# Side-chain mutations in a minibinder against CoA pyrophosphatase

The surface that this binder covers on CoA pyrophosphatase from Pseudomonadota consists of strands rich in aromatic side chains, bordered by more polar loops. All structures here are computed, and every effect on binding is judged from a predicted interface rather than measured.

Target sequence: MNLVRKIVDEIARGEITLLRERLLSTAPEVPQVPKRSDYDLGPGARPEGSRELTPAAVLVPVVARKEPTLLFTRRTPHLSRHAGQVSFPGGRVHDNDLSLVDTALREMQEETGIVRGNVRVAGFLESYETGTGFAILPVVGLLTDDFEVLPDPNEVEEVFEVPLAFLLDGGNRERRSMEWEGRRREFYAFTYGSHYIWGATAGILVSFADRLMGS

Starting binder sequence: RRRYDNRVVLDIEDDSATLYLDDGTYFKVEFEDEEERDILIRILLSFAEYYFDEQGEDFELYVRDRRR

Modelled complex:
């Protein structure tokens, strides 16, 4: 029997015991050097010199549907013909936040209208360093399927869901590259319909999938 | 929020596309077909929005389609 299928079936029933066993049970210290990063596929692209990383948190919202999904936001774009960036709900730590979990839940509510009472925290992933100087704590939460979405249209154009099984299928994990000033930079991506998930969001998804699959 | 006169050029060729920022910085993608091209161009444009949004700036996009 496939352990991943057991986890997915458990989530569909609104249960997280097996999921929690695959996750970190306490928040990792937000370290000066996160264990996952935008440089995982190409460490040579990392800027030289030291820099301080800005603390942030995202919620990885696992939705307890018969076919479980992950919930994402798509930012309102600046260009009329261009789809905005896909990401998990989240943002920078604010002075009034009580914890990184509080950051993730506050940002989710601000961006999507989904209240924290709909979220049951399951655990954490390793901290993730972005190429833009953030140290992100990914908080994995189970979202009950009775939530309401009321996005802030100034920040978020769309709230959408992608089947968890699609994201866990290794055949859907793409590796893409671009040339940046003569250097090849590789990154992960997922294509689901008209949605393109890439960069740090895709890297966090790979981190999540790796933990669920035991890799 | 104030508009800035930043110009970004997207050059589209038969098997590649290059995004040029206003300071001469560039990003280039290569593709095999039209579907891959459309995906990779959207990724390039998302990166441009990230780049200028982090600086608190906006930009104007100029597209040069050099395909035959």

The binder has 68 residues, so every higher residue number below belongs to the target. Initially, its third strand pairs with the target's backbone at Glu179 and Glu181, laying Phe27 against Met178 and Trp180. Its helix crosses Phe187, Tyr196 and Trp198, and Glu36 forms a salt bridge with the target's Arg176.

## Gly24 to Tyr, Lys28 to Leu and Leu61 to Thr

In the prediction, mutating Gly24 to Tyr, Lys28 to Leu and Leu61 to Thr seems to hurt binding. Beforehand, Gly24 grazes the target's Glu181, Lys28 shares a backbone hydrogen bond with Glu179, and Leu61 rests on Leu79. The mutant cannot be placed reliably on the target, so its contacts offer no explanation. The starting design is retained.

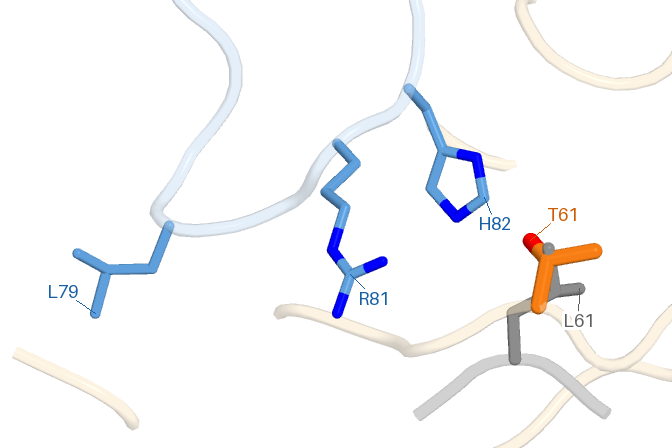
Leu61 to Thr near target Leu79, Arg81 and His82, with the old side chain gray, the new one orange and target residues blue. The close-ups each come from a single predicted structure, whose polar contacts are dashed; a bond that most other predictions lack is treated as absent in the text.

## Phe27 to Leu and Ile43 to Val

The binder bearing Phe27 to Leu and Ile43 to Val is predicted to perform like the starting design. Leu27 still lies against the target's Met178 and Trp180, while position 43, in the helix, keeps Trp198 and exchanges Phe187 for Tyr196. Both smaller side chains may be tolerated, or their effects may cancel. The pair is set aside.

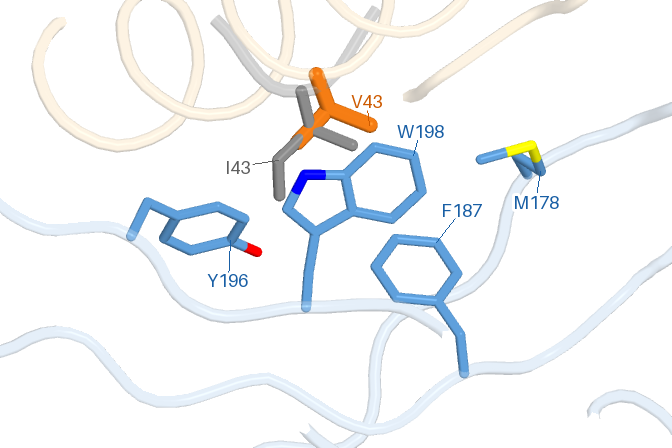
Ile43 to Val among target Met178, Phe187, Tyr196 and Trp198.

## Ile39 to Asn and Arg42 to Glu

According to the prediction, the mutant with Ile39 to Asn and Arg42 to Glu binds better than the starting design. Asn39 preserves the helix's contact with the target's Tyr196. Whereas Arg42 only brushes the surface, Glu42 hydrogen-bonds to His82 and the backbone of Ala83, and nearby Ser46 and Glu49 gain bonds to Gln85 and His82, respectively. This polar network plausibly explains the gain, although neither mutation is tested alone. Both are carried forward.

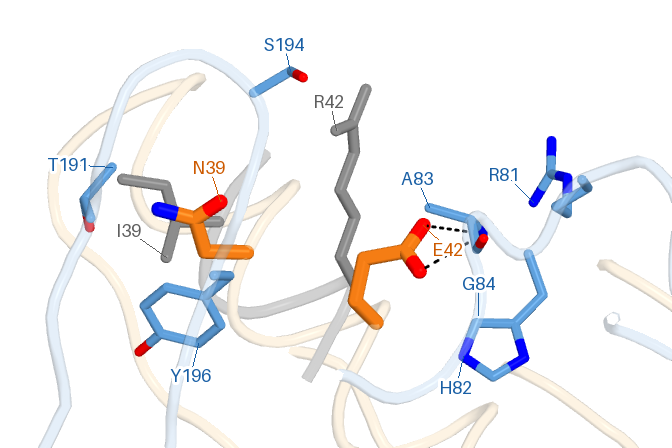
Arg42 to Glu and Ile39 to Asn, with target residues including His82, Ala83 and Tyr196.

## Ile43 to Val

The Ile43 to Val change, now made alone, helps predicted binding and is kept. Valine touches the same target rings as isoleucine, those of Phe187, Tyr196 and Trp198, and the binder's Asn39 gains a hydrogen bond to Thr191. A side chain shorter by one carbon may let the helix settle more comfortably. Its earlier neutral showing could reflect the accompanying Leu27 or the different residues at 39 and 42.

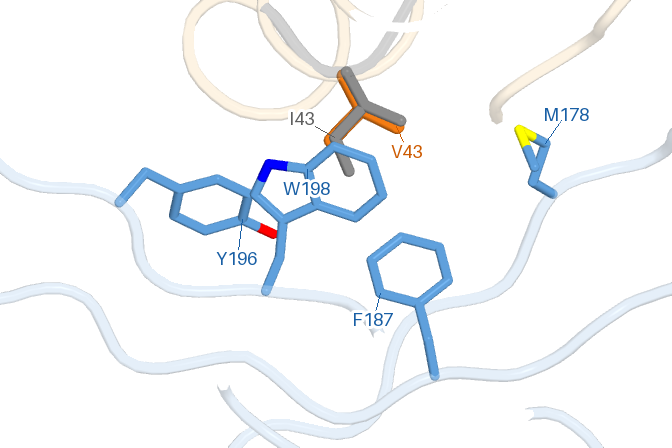
Ile43 to Val beside target Met178, Phe187, Tyr196 and Trp198.

## Leu40 to Met

The computed outcome of Leu40 to Met is no change in engagement of the target. This helix position keeps its contact with Arg176 and now also reaches Phe187, while the binder's Asp53 gains a salt bridge with Arg75. The added contacts bring no evident benefit, and leucine stays.

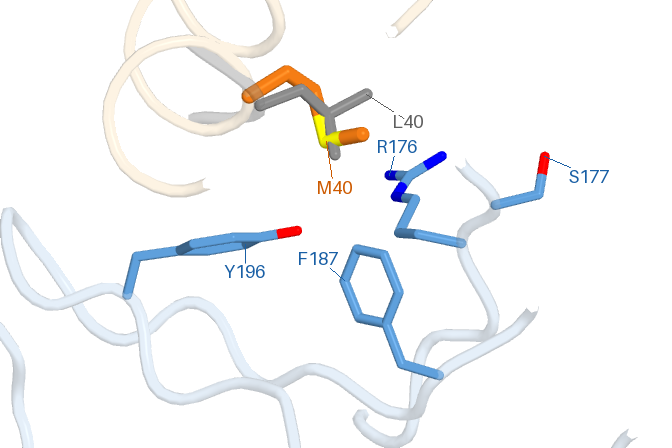
Leu40 to Met near target Arg176, Ser177, Phe187 and Tyr196.

## Glu42 to Met and Tyr50 to Phe

Mutating Glu42 to Met and Tyr50 to Phe seems not to matter for modelled binding. Met42 replaces glutamate's hydrogen bonds with packing against the target's His82, Ala83 and Tyr196, and Phe50 rests on Thr132 as tyrosine does. The binder's Asn39 and Ser46 also lose hydrogen bonds, so new packing may be offsetting lost polar contacts. Neither mutation is kept.

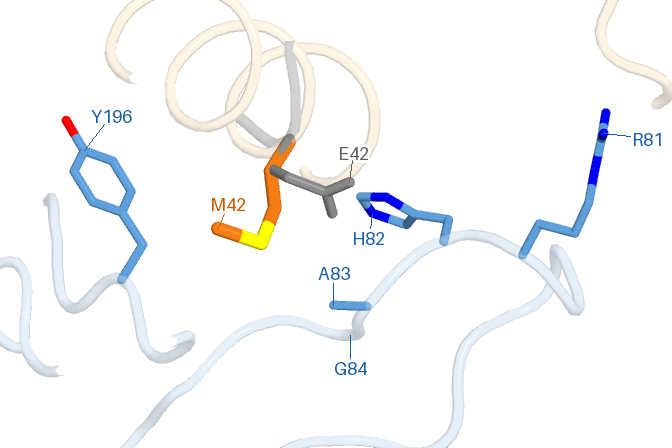
Glu42 to Met beside target Arg81, His82, Ala83, Gly84 and Tyr196.

## Val43 to Ile and Glu60 to Trp

The binder bearing Val43 to Ile and Glu60 to Trp is predicted to fall far below the best design so far, and is discarded. Ile43 meets the same aromatic residues as valine, and position 60, in the fourth strand, has no stable target contact in either form. The earlier gain from valine points to crowding by isoleucine, but an indirect effect of Trp60 cannot be excluded.

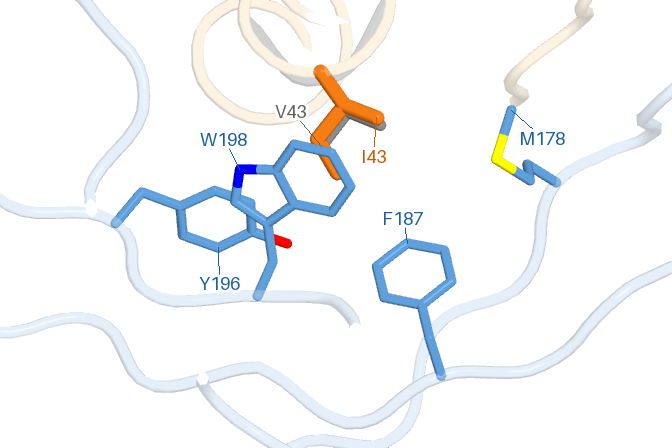
Val43 to Ile among target Met178, Phe187, Tyr196 and Trp198.

## Leu40 to Met and Tyr50 to Asp

By prediction, the mutant with Leu40 to Met and Tyr50 to Asp binds better than the best design so far. Met40 again reaches the target's Phe187, while Asp50 keeps tyrosine's contact with Thr132 and adds a hydrogen bond to His82. Glu42 gains a bond to Trp198 and Leu44 meets Met178, although some contacts disappear, including the bond from Asn39 to Thr191. Because Met40 alone is neutral, the gain probably depends on Asp50, by itself or with methionine. Both are carried forward.

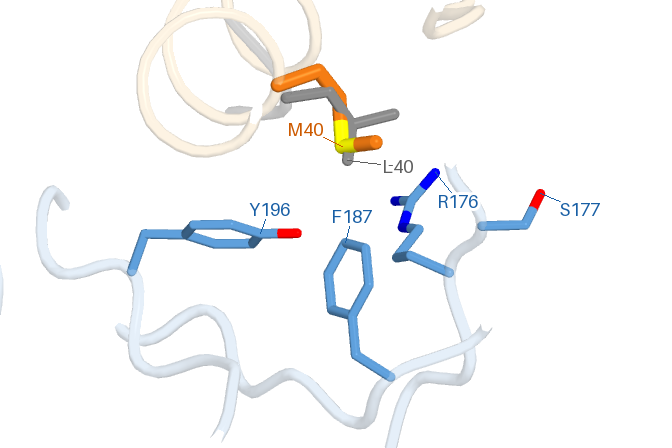
Leu40 to Met beside target Arg176, Ser177, Phe187 and Tyr196.

## Phe27 to Met and Glu54 to Leu

Changing Phe27 to Met and Glu54 to Leu hurts predicted binding. Met27 retains the target's Met178 and Trp180, and Leu54 reaches Thr132 and Phe134, where glutamate by now has no lasting contact. However, the binder shifts, separating Glu42 from Trp198 and Leu44 from Met178. This displacement may cost more than the new packing supplies, and either mutation could cause it. Both are dropped.

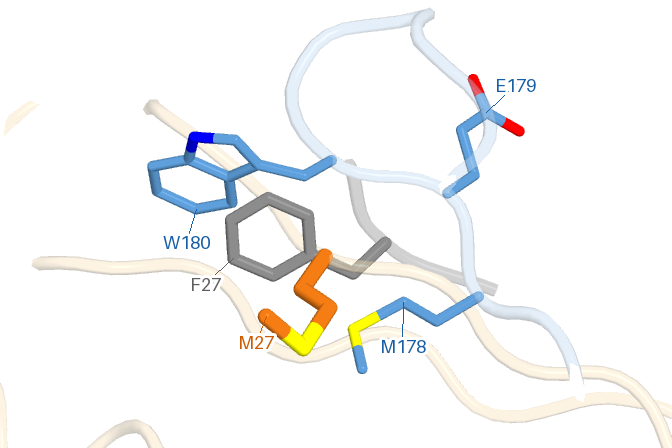
Phe27 to Met beside target Met178, Glu179 and Trp180.

## Thr25 to Lys, Glu34 to Asp and Ser46 to Val

The modelled outcome of Thr25 to Lys, Glu34 to Asp and Ser46 to Val is improved engagement, and all three are kept. In the third strand, position 25 moves from the target's Glu181 to Trp180, which Leu21 now also touches. Val46 gives up serine's hydrogen bonds to His82 and Gln85 and sits against His82 and Trp198. Position 34 stays off the interface. Better nonpolar cover of the tryptophans is a reasonable explanation, though the contributions cannot be separated.

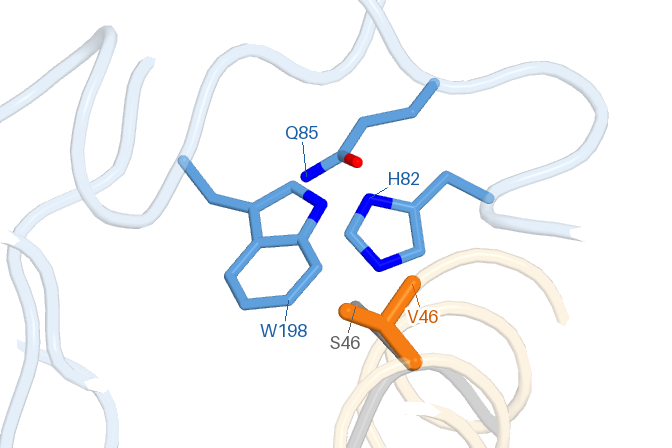
Ser46 to Val near target His82, Gln85 and Trp198.

## Arg2 to Ile

Arg2 to Ile appears to make no difference to predicted binding and is not adopted. Neither side chain at this loop position holds a contact with the target, which probably explains why losing the charge has no evident effect.

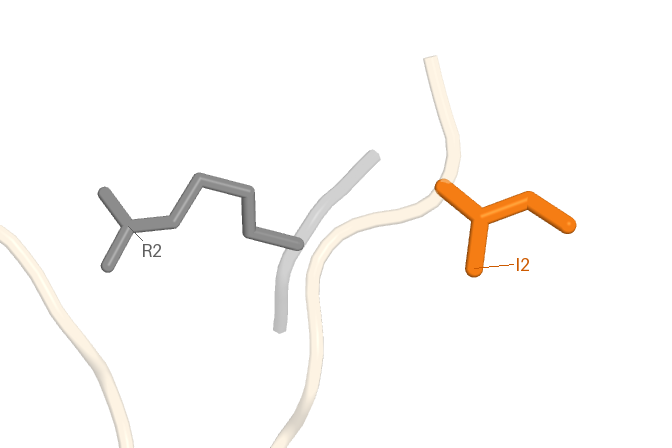
Arg2 to Ile, with the old binder overlaid on the new pose and no target residue close enough to draw.

## Asp38 to Lys and Tyr62 to Val

The binder bearing Asp38 to Lys and Tyr62 to Val is expected to match the best design so far. The charge reversal in the helix and the loss of a ring in the fourth strand both occur at positions without persistent target contact, before or after. Neither is retained.

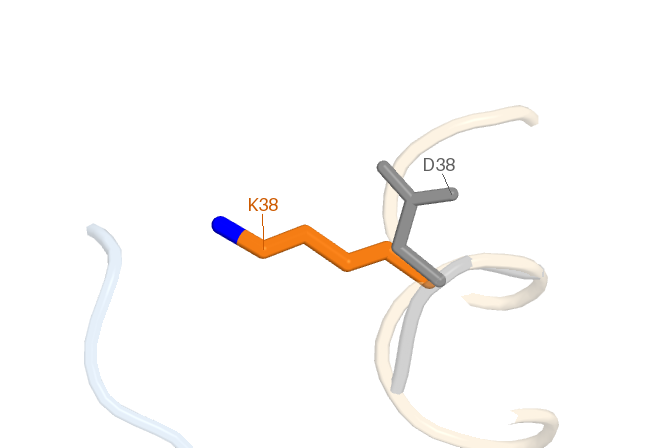
Asp38 to Lys, with no target residue near enough to show.

## Val43 to Met

According to the prediction, the Val43 to Met mutant binds far worse than the best design so far. Methionine still touches the target's Phe187 and Trp198, but Glu42 loses its bond to Trp198, Leu44 leaves Met178, and Asp58 loses its salt bridge with Arg81. A new bridge from Glu42 to Arg74 does not compensate. The longer side chain probably disturbs the seating of the helix, consistent with valine's advantage over isoleucine. Valine stays.

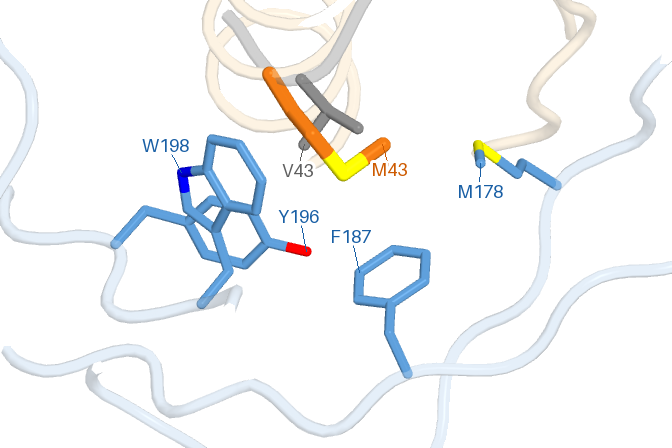
Val43 to Met among target Met178, Phe187, Tyr196 and Trp198.

## Met40 to Asp and Glu49 to Asp

Changing Met40 to Asp and Glu49 to Asp weakens computed binding, and both are rejected. The aspartates form salt bridges with the target's Arg176 and Arg81, respectively, where the longer side chains had supplied packing. Meanwhile, position 40 loses Phe187, Leu44 loses Met178, and Asp50 loses its bond to His82. Charge pairs, which compete with water, may be poor substitutes for these contacts.

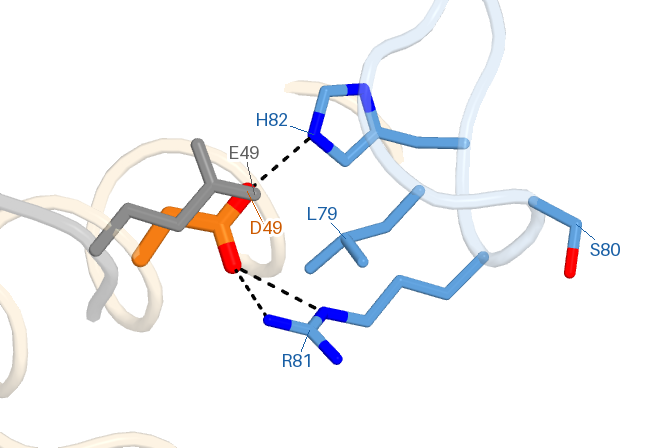
Glu49 to Asp beside target Leu79, Ser80, Arg81 and His82.

## Asn6 to His and Asp58 to Thr

For Asn6 to His with Asp58 to Thr, the predicted outcome is unchanged engagement. Position 6, in the first strand, remains off the interface. In a binder loop, Thr58 forfeits aspartate's salt bridge with the target's Arg81, suggesting that this bridge is dispensable. Neither mutation is carried forward.

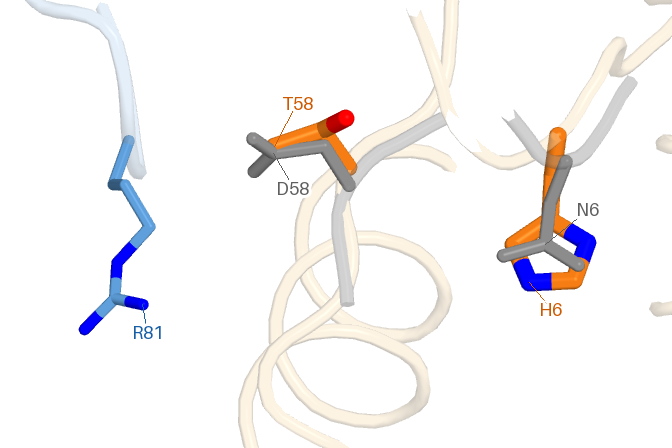
Asp58 to Thr and Asn6 to His, shown with target Arg81.

## Glu36 to Asp and Glu42 to Gln

Mutating Glu36 to Asp and Glu42 to Gln seems to leave modelled binding as it is. Asp36 maintains the salt bridge with the target's Arg176, while Gln42 keeps the bond to Trp198 and adds one to the backbone of Gly84. Position 42 therefore appears not to need a negative charge. The pair is not adopted.

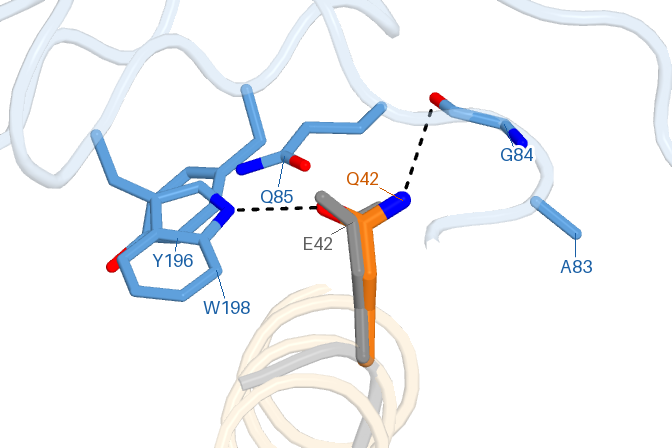
Glu42 to Gln near target Ala83, Gly84, Gln85, Tyr196 and Trp198.

## The final design and the target's preferences

The best design overall is the mutant that introduces Thr25 to Lys, Glu34 to Asp and Ser46 to Val, having inherited Asn39, Met40, Glu42, Val43 and Asp50. Its interface is modelled with confidence, and it is predicted to bind far better than the starting design.

Final binder sequence: RRRYDNRVVLDIEDDSATLYLDDGKYFKVEFEDDEERDNMIEVLLVFAEDYFDEQGEDFELYVRDRRR

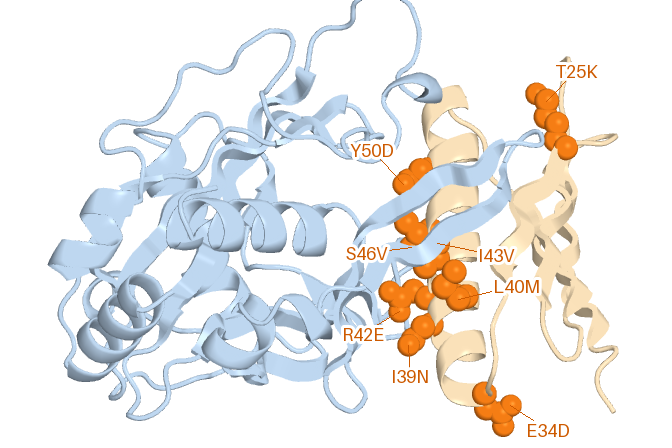
The final complex, with the target pale blue, the binder pale orange and side chains that differ from the start as orange spheres.

The predictions favor a binder that pairs a strand with the target's Glu179 and covers Met178, Trp180, Phe187 and Trp198 with nonpolar side chains, here Phe27, Met40, Val43, Leu44, Val46 and Phe47. The clearest preference is for a compact valine at position 43. Around this core, they favor an acid at 36 facing Arg176 and hydrogen-bonding side chains at 49 and 50 facing His82. Position 42 accepts glutamate or glutamine beside Trp198, and tolerates methionine in an earlier design.

The predictions argue most firmly against a larger side chain at 43. On the evidence of paired mutations, they also disfavor aspartates at both 40 and 49, and Met27 combined with Leu54. An added salt bridge or hydrophobic contact appears to be a poor trade when it disturbs the helix's fit against the target's Met178 and Trp198.